Designing a minibinder against RecX

The target was the regulatory protein RecX from Pseudomonadota, possibly a single domain of it, and the binder was a 78-residue miniprotein. Every structure here, and every gain, loss or tie, was a computational estimate rather than a measurement.

Target sequence: MTLDHARELIRTQLQFGSGYNRHAVRLILGEIQREHGRGAVDDVIRELDLEKFFGLQPGQDFSGTGR

Starting design: DKLPKNVYFFIPLDKDPGNQLVITVPKEKKEEARKFLIKIFEKNRDVDKELYERLPGSKEAKEIYEFFDKQFKKLKAQ

Co-folded model of the target and the binder:
Amino acid sequence: MTLDHARELIRTQLQFGSGYNRHAVRLILGEIQREHGRGAVDDVIRELDLEKFFGLQPGQDFSGTGR
Amino acid sequence: DKLPKNVYFFIPLDKDPGNQLVITVPKEKKEEARKFLIKIFEKNRDVDKELYERLPGSKEAKEIYEFFDKQFKKLKAQ
Repeated sequence: MTLDHARELIRTQLQFGSGYNRHAVRLILGEIQREHGRGAVDDVIRELDLEKFFGLQPGQDFSGTGR
Repeated sequence: DKLPKNVYFFIPLDKDPGNQLVITVPKEKKEEARKFLIKIFEKNRDVDKELYERLPGSKEAKEIYEFFDKQFKKLKAQ
């Protein structure tokens, strides 16, 4: 998926913000990391403020999520 | 015993039955709140279906999709 599409999927998770939404974001970041690399994951975390909303930090490894 | 002037929506937060979000609304706002929750769960379900289709072996992706689909259907049936 493109980074723009991935950001849109993550924005949907932020609207409700449940524990299930946090798990879904972790899976999406895993897809970003596998397809676009670590730098893209960190950019998304910072841009959408995912540390504030879900406690997800730049530098975390998501390559194993969803597997 | 007094009749409640509020209505409650019980939203599971994970598969632990003790972890629920209780959304309290005035009785006169029930239908507005229900329609709002339907929209949230439908949108979440649709996104989570795409994610599950990308990760068909993932139990976590399946559980996330099924949670939002179940809540959507439950709210629609009310």

The starting design laid two helices against RecX. The first ran along the target's His5, Leu9, Thr12 and Gln13, and the second faced its Tyr20, His23, Arg26 and Leu27. The binder's Ile11, Ile40, Phe41 and Phe68 gathered around Phe16, in a target loop. Each step was compared with the baseline, the best design up to that point.

The first step, Glu50Ser, replaced a first-helix glutamate that hydrogen-bonded to the target's His5 and rested against His5 and Leu9. Predicted binding was about the same, and the baseline stayed. Serine only grazed Leu9, but the binder's Arg54 formed salt bridges with the target's Glu31 and Glu35, perhaps compensating.

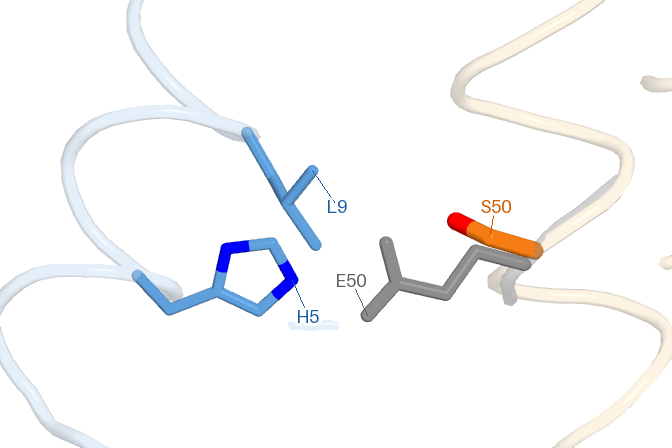
Glu50Ser beside the target's His5 and Leu9, with the old side chain gray, the new one orange and target residues blue. Throughout, dashed lines are the polar contacts of just the one model drawn; the text goes by what most predictions agree on, which may be fewer bonds.

Next came Leu51Val, Arg54Ile and Phe68Leu together. The leucine had touched the target's Ala24, Leu27 and Ile28, the arginine its Met1, and the phenylalanine its Phe16 and Tyr20. The result was a large predicted loss, with no reliable placement of the binder. Smaller side chains may have left gaps, though no single replacement could be blamed.

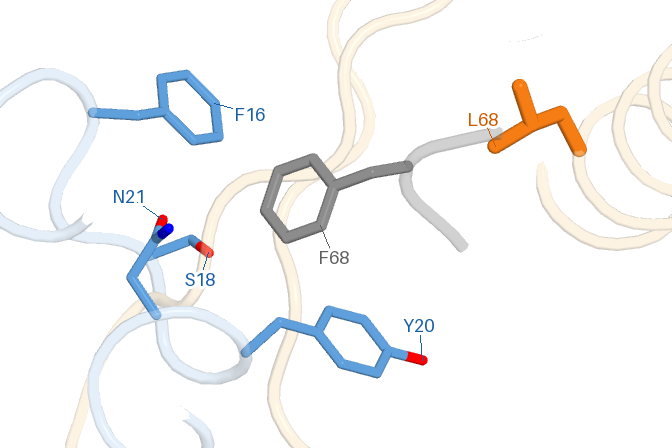
Phe68Leu, overlaid on the earlier pose, near the target's Phe16, Ser18, Tyr20 and Asn21.

Asp14Met, Glu50Leu and Ser58Ile altered a loop aspartate that brushed the target's Tyr20, the glutamate at its His5, and a loop serine against its Gly66. This variant badly underperformed in silico. All three replacements made polar positions hydrophobic, but without a trustworthy pose the cause remained open.

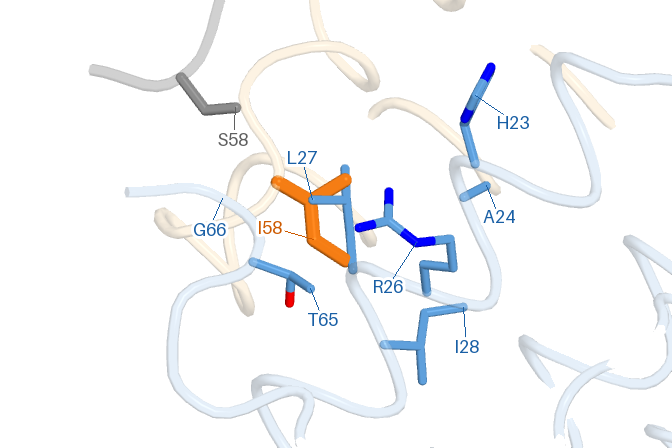
Ser58Ile, overlaid on the earlier pose, with target residues including Leu27, Thr65 and Gly66.

Ile64His changed a second-helix residue lying against the target's His23 and Ala24. The modelled interaction got weaker, and the binding arrangement became uncertain. A flat, polar ring was probably a poor substitute for a branched hydrocarbon against this helix face.

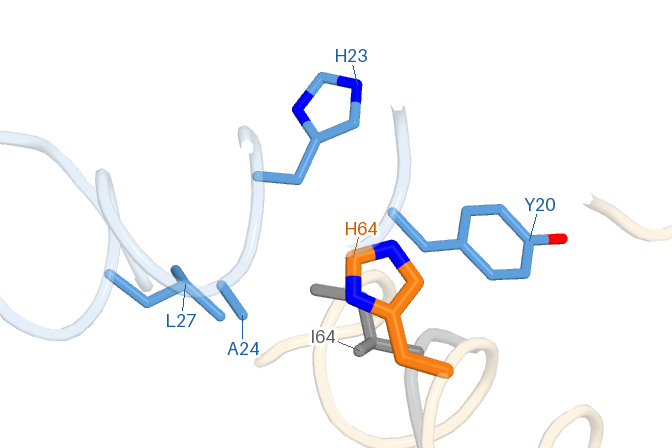
Ile64His among the target's Tyr20, His23, Ala24 and Leu27.

Val47Ala trimmed a first-helix residue that touched the target's Leu9 and Thr12. It brought a predicted gain and became the baseline. Alanine kept only the Thr12 contact, while the binder's Phe68 reached the target's Asn21 and its Ile40 left Phe16. Alanine favors helices more than valine does, and its smaller size may have let the surfaces settle together.

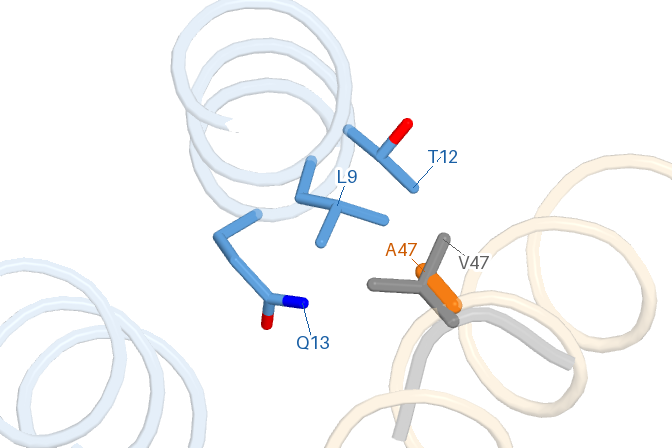
Val47Ala facing the target's Leu9, Thr12 and Gln13.

Leu21Ile, in the second strand, was combined with Phe36Ala and Phe41Leu, in the first helix. Of the old residues, only Phe41 steadily touched the target, at Phe16. The trio outperformed the baseline in silico and was carried forward alongside Ala47.

Both Ile21 and Leu41 now met Phe16, while Ala36 stayed off the interface and the binder's Phe68 lost its Phe16 contact. In a binder loop, Leu13 gained a backbone-to-backbone hydrogen bond with the target's Tyr20, Asp14 met Gly19, and Lys15 met Tyr20. Repacking around Phe16 may have brought the two loops together, but the credit belonged to the set.

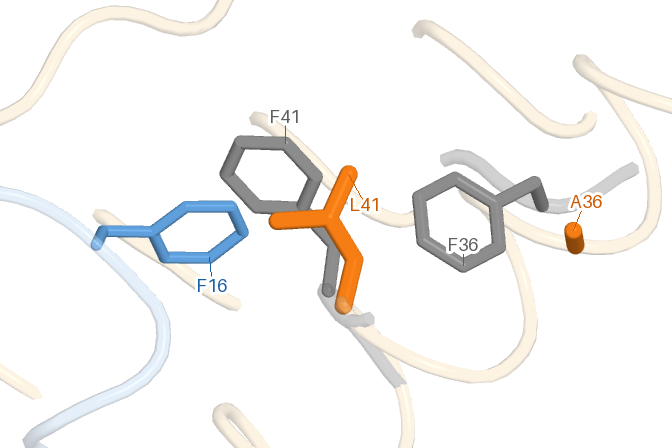
Phe41Leu and Phe36Ala, shown with the target's Phe16.

Phe67Tyr added a hydroxyl to a second-helix ring that lay against the target's Tyr20. The replacement was predicted to weaken binding sharply. The tyrosine made no lasting target contact, the binder's Leu13 lost its backbone hydrogen bond to Tyr20, and its Ile11 and Leu13 left Phe16. This spot seemed to need a wholly nonpolar side chain.

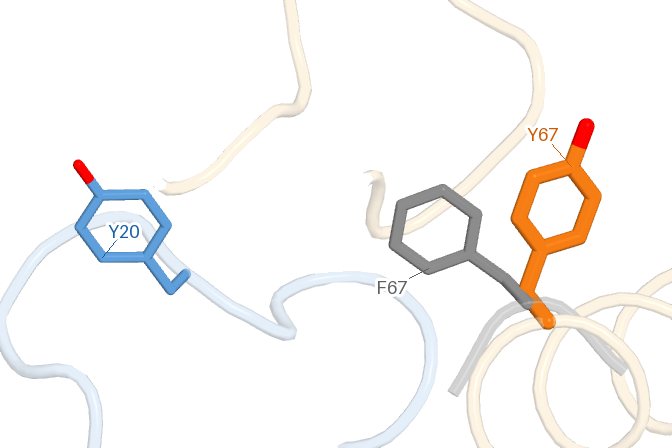
Phe67Tyr beside the target's Tyr20.

Leu41Met, Glu50Asp and Arg54Thr changed first-helix residues that touched the target's Phe16, its His5 and Leu9, and its Met1, respectively. A large predicted loss followed. The new residues kept those partners, yet the binder's Leu13 lost its Phe16 contact and its backbone bond to Tyr20. The loop shift may have mattered, though the local contacts did not explain it.

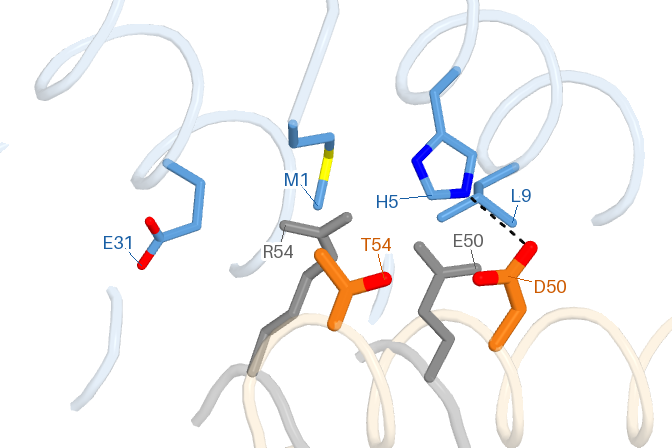
Glu50Asp and Arg54Thr with the target's Met1, His5, Leu9 and Glu31.

Glu60Asn replaced a second-helix glutamate that formed a salt bridge with the target's Arg26, hydrogen-bonded to His23 and leaned on Leu27. The modelled interaction became much weaker. Asparagine merely skimmed the target's Leu27 and Arg67, and the binder's Leu13 moved its backbone bond from Tyr20 to Asn21. Shorter and uncharged, asparagine apparently lacked what the polar contacts required.

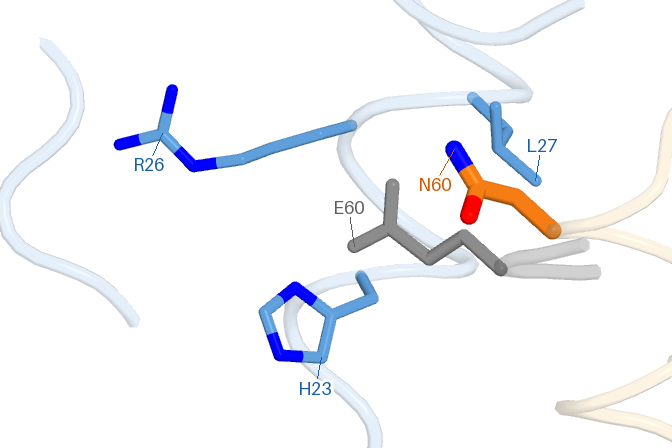
Glu60Asn opposite the target's His23, Arg26 and Leu27.

Leu55Glu changed a residue in the loop between the helices, where leucine rested against the target's Glu31 and Gly66. In silico it fell far below the baseline. The binder adopted a different pose, with the glutamate making no steady target contact. Repulsion from Glu31 and lost hydrophobic packing were both plausible causes.

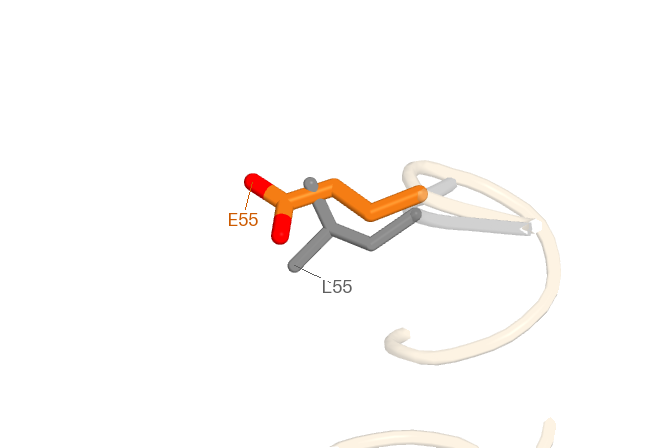
Leu55Glu, with the old binder overlaid on the new pose and no target residue near enough to draw.

Asp14Glu, Ile40Val and Phe67Lys followed. The aspartate had touched the target's Gly19 and Tyr20, the isoleucine its Gln15 and Phe16, and the phenylalanine its Tyr20. Together they gave a steep predicted loss. Val40 kept its partners, but Glu14 and Lys67 disengaged and the Leu13 backbone bond to the target vanished. This fitted a nonpolar preference at position 67 without isolating it.

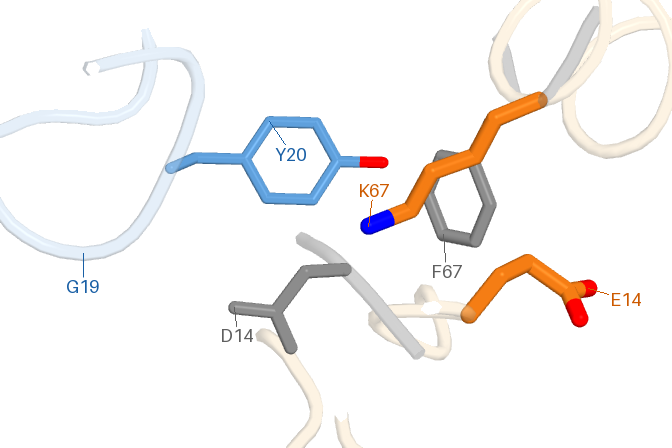
Asp14Glu and Phe67Lys near the target's Gly19 and Tyr20.

Another step joined Asn6Tyr, Lys15Pro and Phe68His. The first-strand asparagine had no regular target partner, the lysine touched the target's Tyr20, and the phenylalanine touched Tyr20 and Asn21. Predicted binding weakened greatly, and no dependable pose emerged. Proline might have distorted the loop, or histidine might have been too polar.

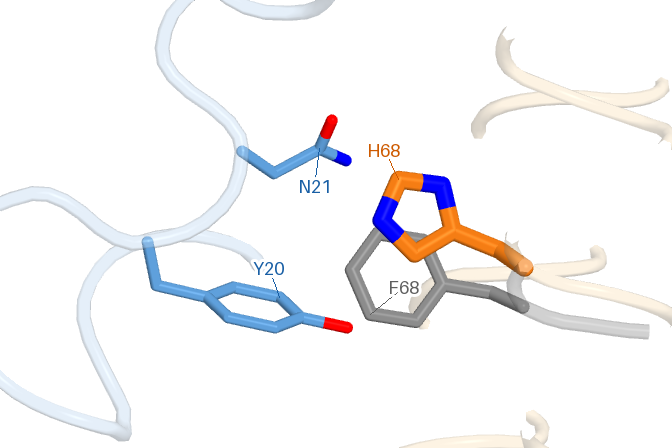
Phe68His beside the target's Tyr20 and Asn21.

Lys15Leu, Asn44Asp and Leu51Asn replaced the lysine at the target's Tyr20, a first-helix asparagine hydrogen-bonded to its Asn21, and the leucine on its Ala24, Leu27 and Ile28. The variant underperformed heavily in silico and could not be placed with confidence. A polar amide on that hydrophobic patch was one suspect, as was aspartate's inability to donate a side-chain hydrogen bond.

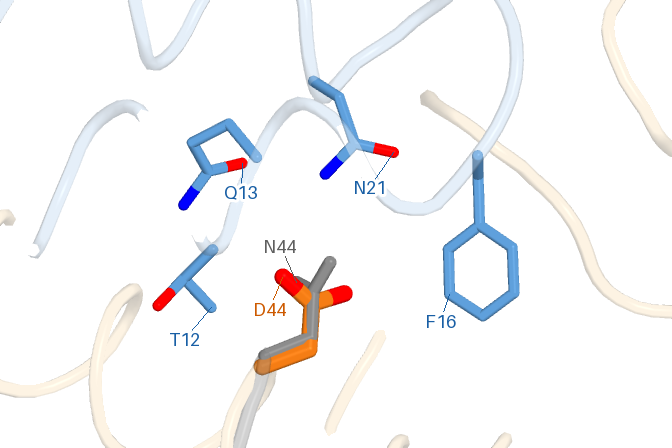
Asn44Asp, overlaid on the earlier pose, with the target's Thr12, Gln13, Phe16 and Asn21.

Glu63Asp shortened a second-helix side chain that both lay against the target's Tyr20 and hydrogen-bonded to it. The predicted loss was large. Aspartate made no steady contact despite carrying the same charge, suggesting that reach was what mattered.

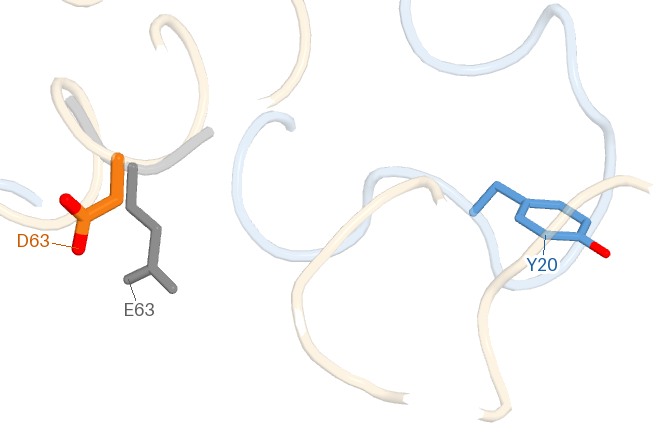
Glu63Asp next to the target's Tyr20.

Ile21Leu, Asp48Gly and Glu60Asp altered the isoleucine at the target's Phe16, a first-helix aspartate hydrogen-bonded to its Gln13, and the glutamate linking its His23 and Arg26. The modelled interaction got far weaker. Leu21 still met Phe16, but Gly48 lost the Gln13 bond and Asp60 only brushed Leu27. Charge alone seemed insufficient to hold Arg26, although any of the replacements could have caused the drop.

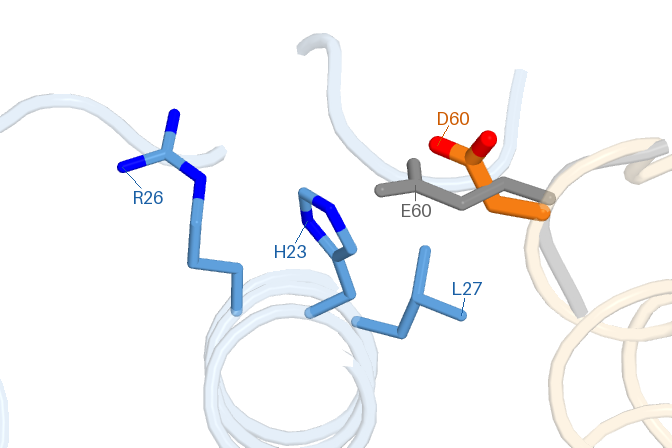
Glu60Asp opposite the target's His23, Arg26 and Leu27.

Leu51Phe enlarged the residue seated on the target's Ala24, Leu27 and Ile28. It was predicted to weaken binding substantially. The ring kept Leu27 and Ile28 and added Met1, Leu9 and Glu31, but lost Ala24, and the binder's Leu13 switched its backbone bond from Tyr20 to Asn21. The extra bulk probably nudged the binder out of position, so touching more residues did not mean fitting better.

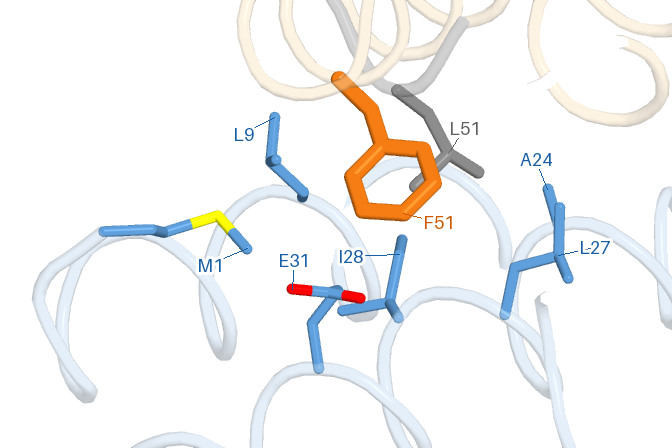
Leu51Phe among the target's Met1, Leu9, Ala24, Leu27, Ile28 and Glu31.

Ser58Asp introduced a charge where serine had sat against the target's Gly66. The outcome was a clear predicted loss. Aspartate only grazed the target's Leu27, Gly66 and Arg67, and the binder's Leu13 traded its backbone bond to Tyr20 for one to Ser18. A small, neutral side chain perhaps suited this spot better.

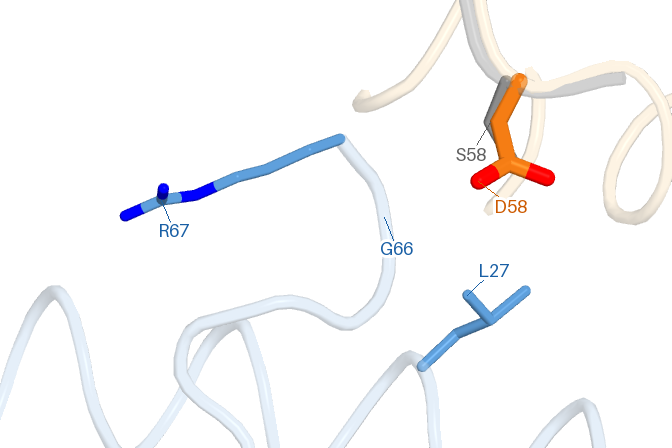
Ser58Asp near the target's Leu27, Gly66 and Arg67.

Asp14Glu returned with Lys15His and Asp48Val. The old loop residues had touched the target's Gly19 and Tyr20, and Asp48 had bonded to its Gln13. The modelled interaction weakened markedly. Glu14 kept Tyr20, His15 disengaged, and Val48 just reached the target's Ala24. Losing the Gln13 bond and Leu13's backbone bond to Tyr20 may both have contributed.

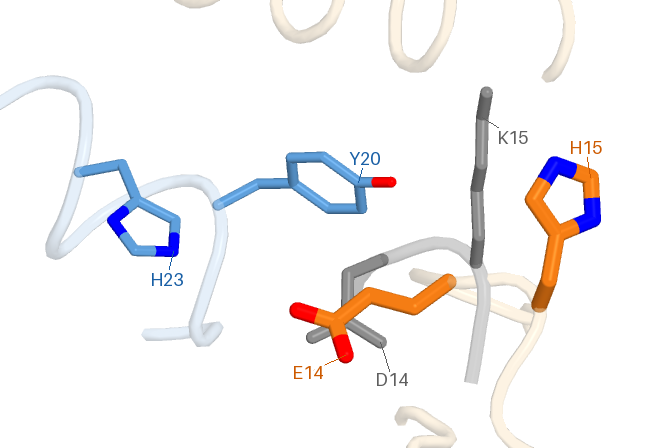
Asp14Glu and Lys15His near the target's Tyr20 and His23, with the old binder overlaid on the new pose.

Leu51Arg, Glu60Gln and Ala61Ile replaced the leucine on the target's hydrophobic patch, the glutamate paired with its Arg26, and a second-helix alanine barely reaching its Leu27. This combination underperformed severely in silico. The binder took another pose, in which none of the new residues held a target contact. Adding a charge at the patch while removing the salt bridge probably undermined the original arrangement.

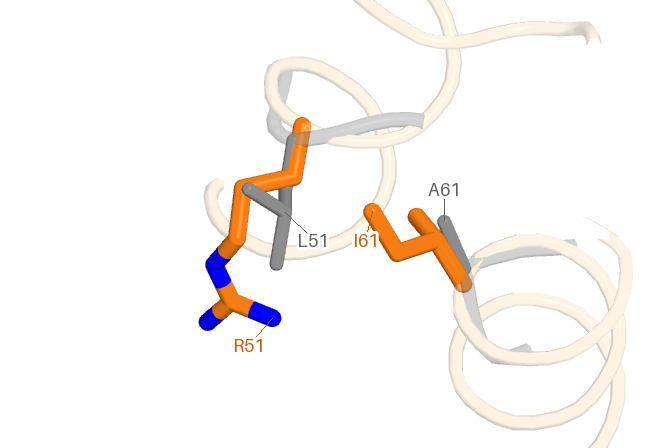
Leu51Arg and Ala61Ile, with the old binder overlaid on the new pose and no target residue within drawing range.

The best design overall carried Val47Ala, Leu21Ile, Phe36Ala and Phe41Leu. It far outperformed the starting design in silico, with a confidently predicted interface.

Final design: DKLPKNVYFFIPLDKDPGNQIVITVPKEKKEEARKALIKILEKNRDADKELYERLPGSKEAKEIYEFFDKQFKKLKAQ

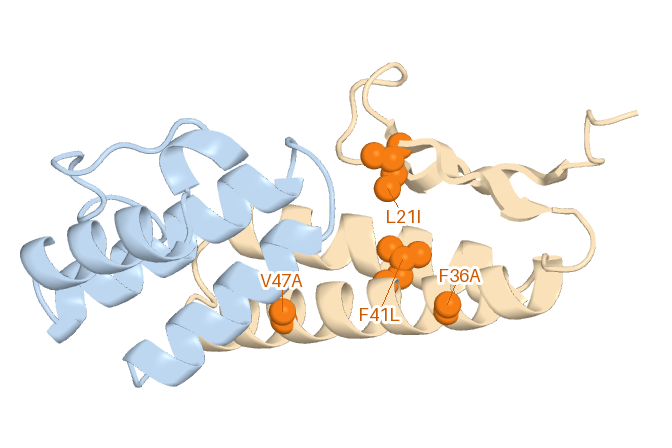
The final complex, with the target pale blue, the binder pale orange and side chains that differ from the start as orange spheres.

Against this target, the predictions favored aliphatic binder residues around its Phe16, namely Ile11, Leu13, Ile21, Ile40 and Leu41. At the target's Tyr20, they favored a backbone bond from Leu13, a nonpolar Phe67 and the reach of Glu63. Along the target's helices, they favored a small Ala47 at Thr12, a medium-sized Leu51 on Ala24, Leu27 and Ile28, a hydrophobic Ile64, and a long, acidic Glu60 at His23 and Arg26. The binder's Asn44, Asp48 and Phe68 also made contacts but were never varied alone, while position 50 tolerated serine.

The predictions argued against extra bulk at binder position 51, acids at 55 and 58, polar groups at 64 and 67, and shorter side chains at 60 and 63. Many predicted losses also disrupted the backbone bond between the binder's Leu13 and the target's Tyr20, making it a useful feature to check even after a distant replacement.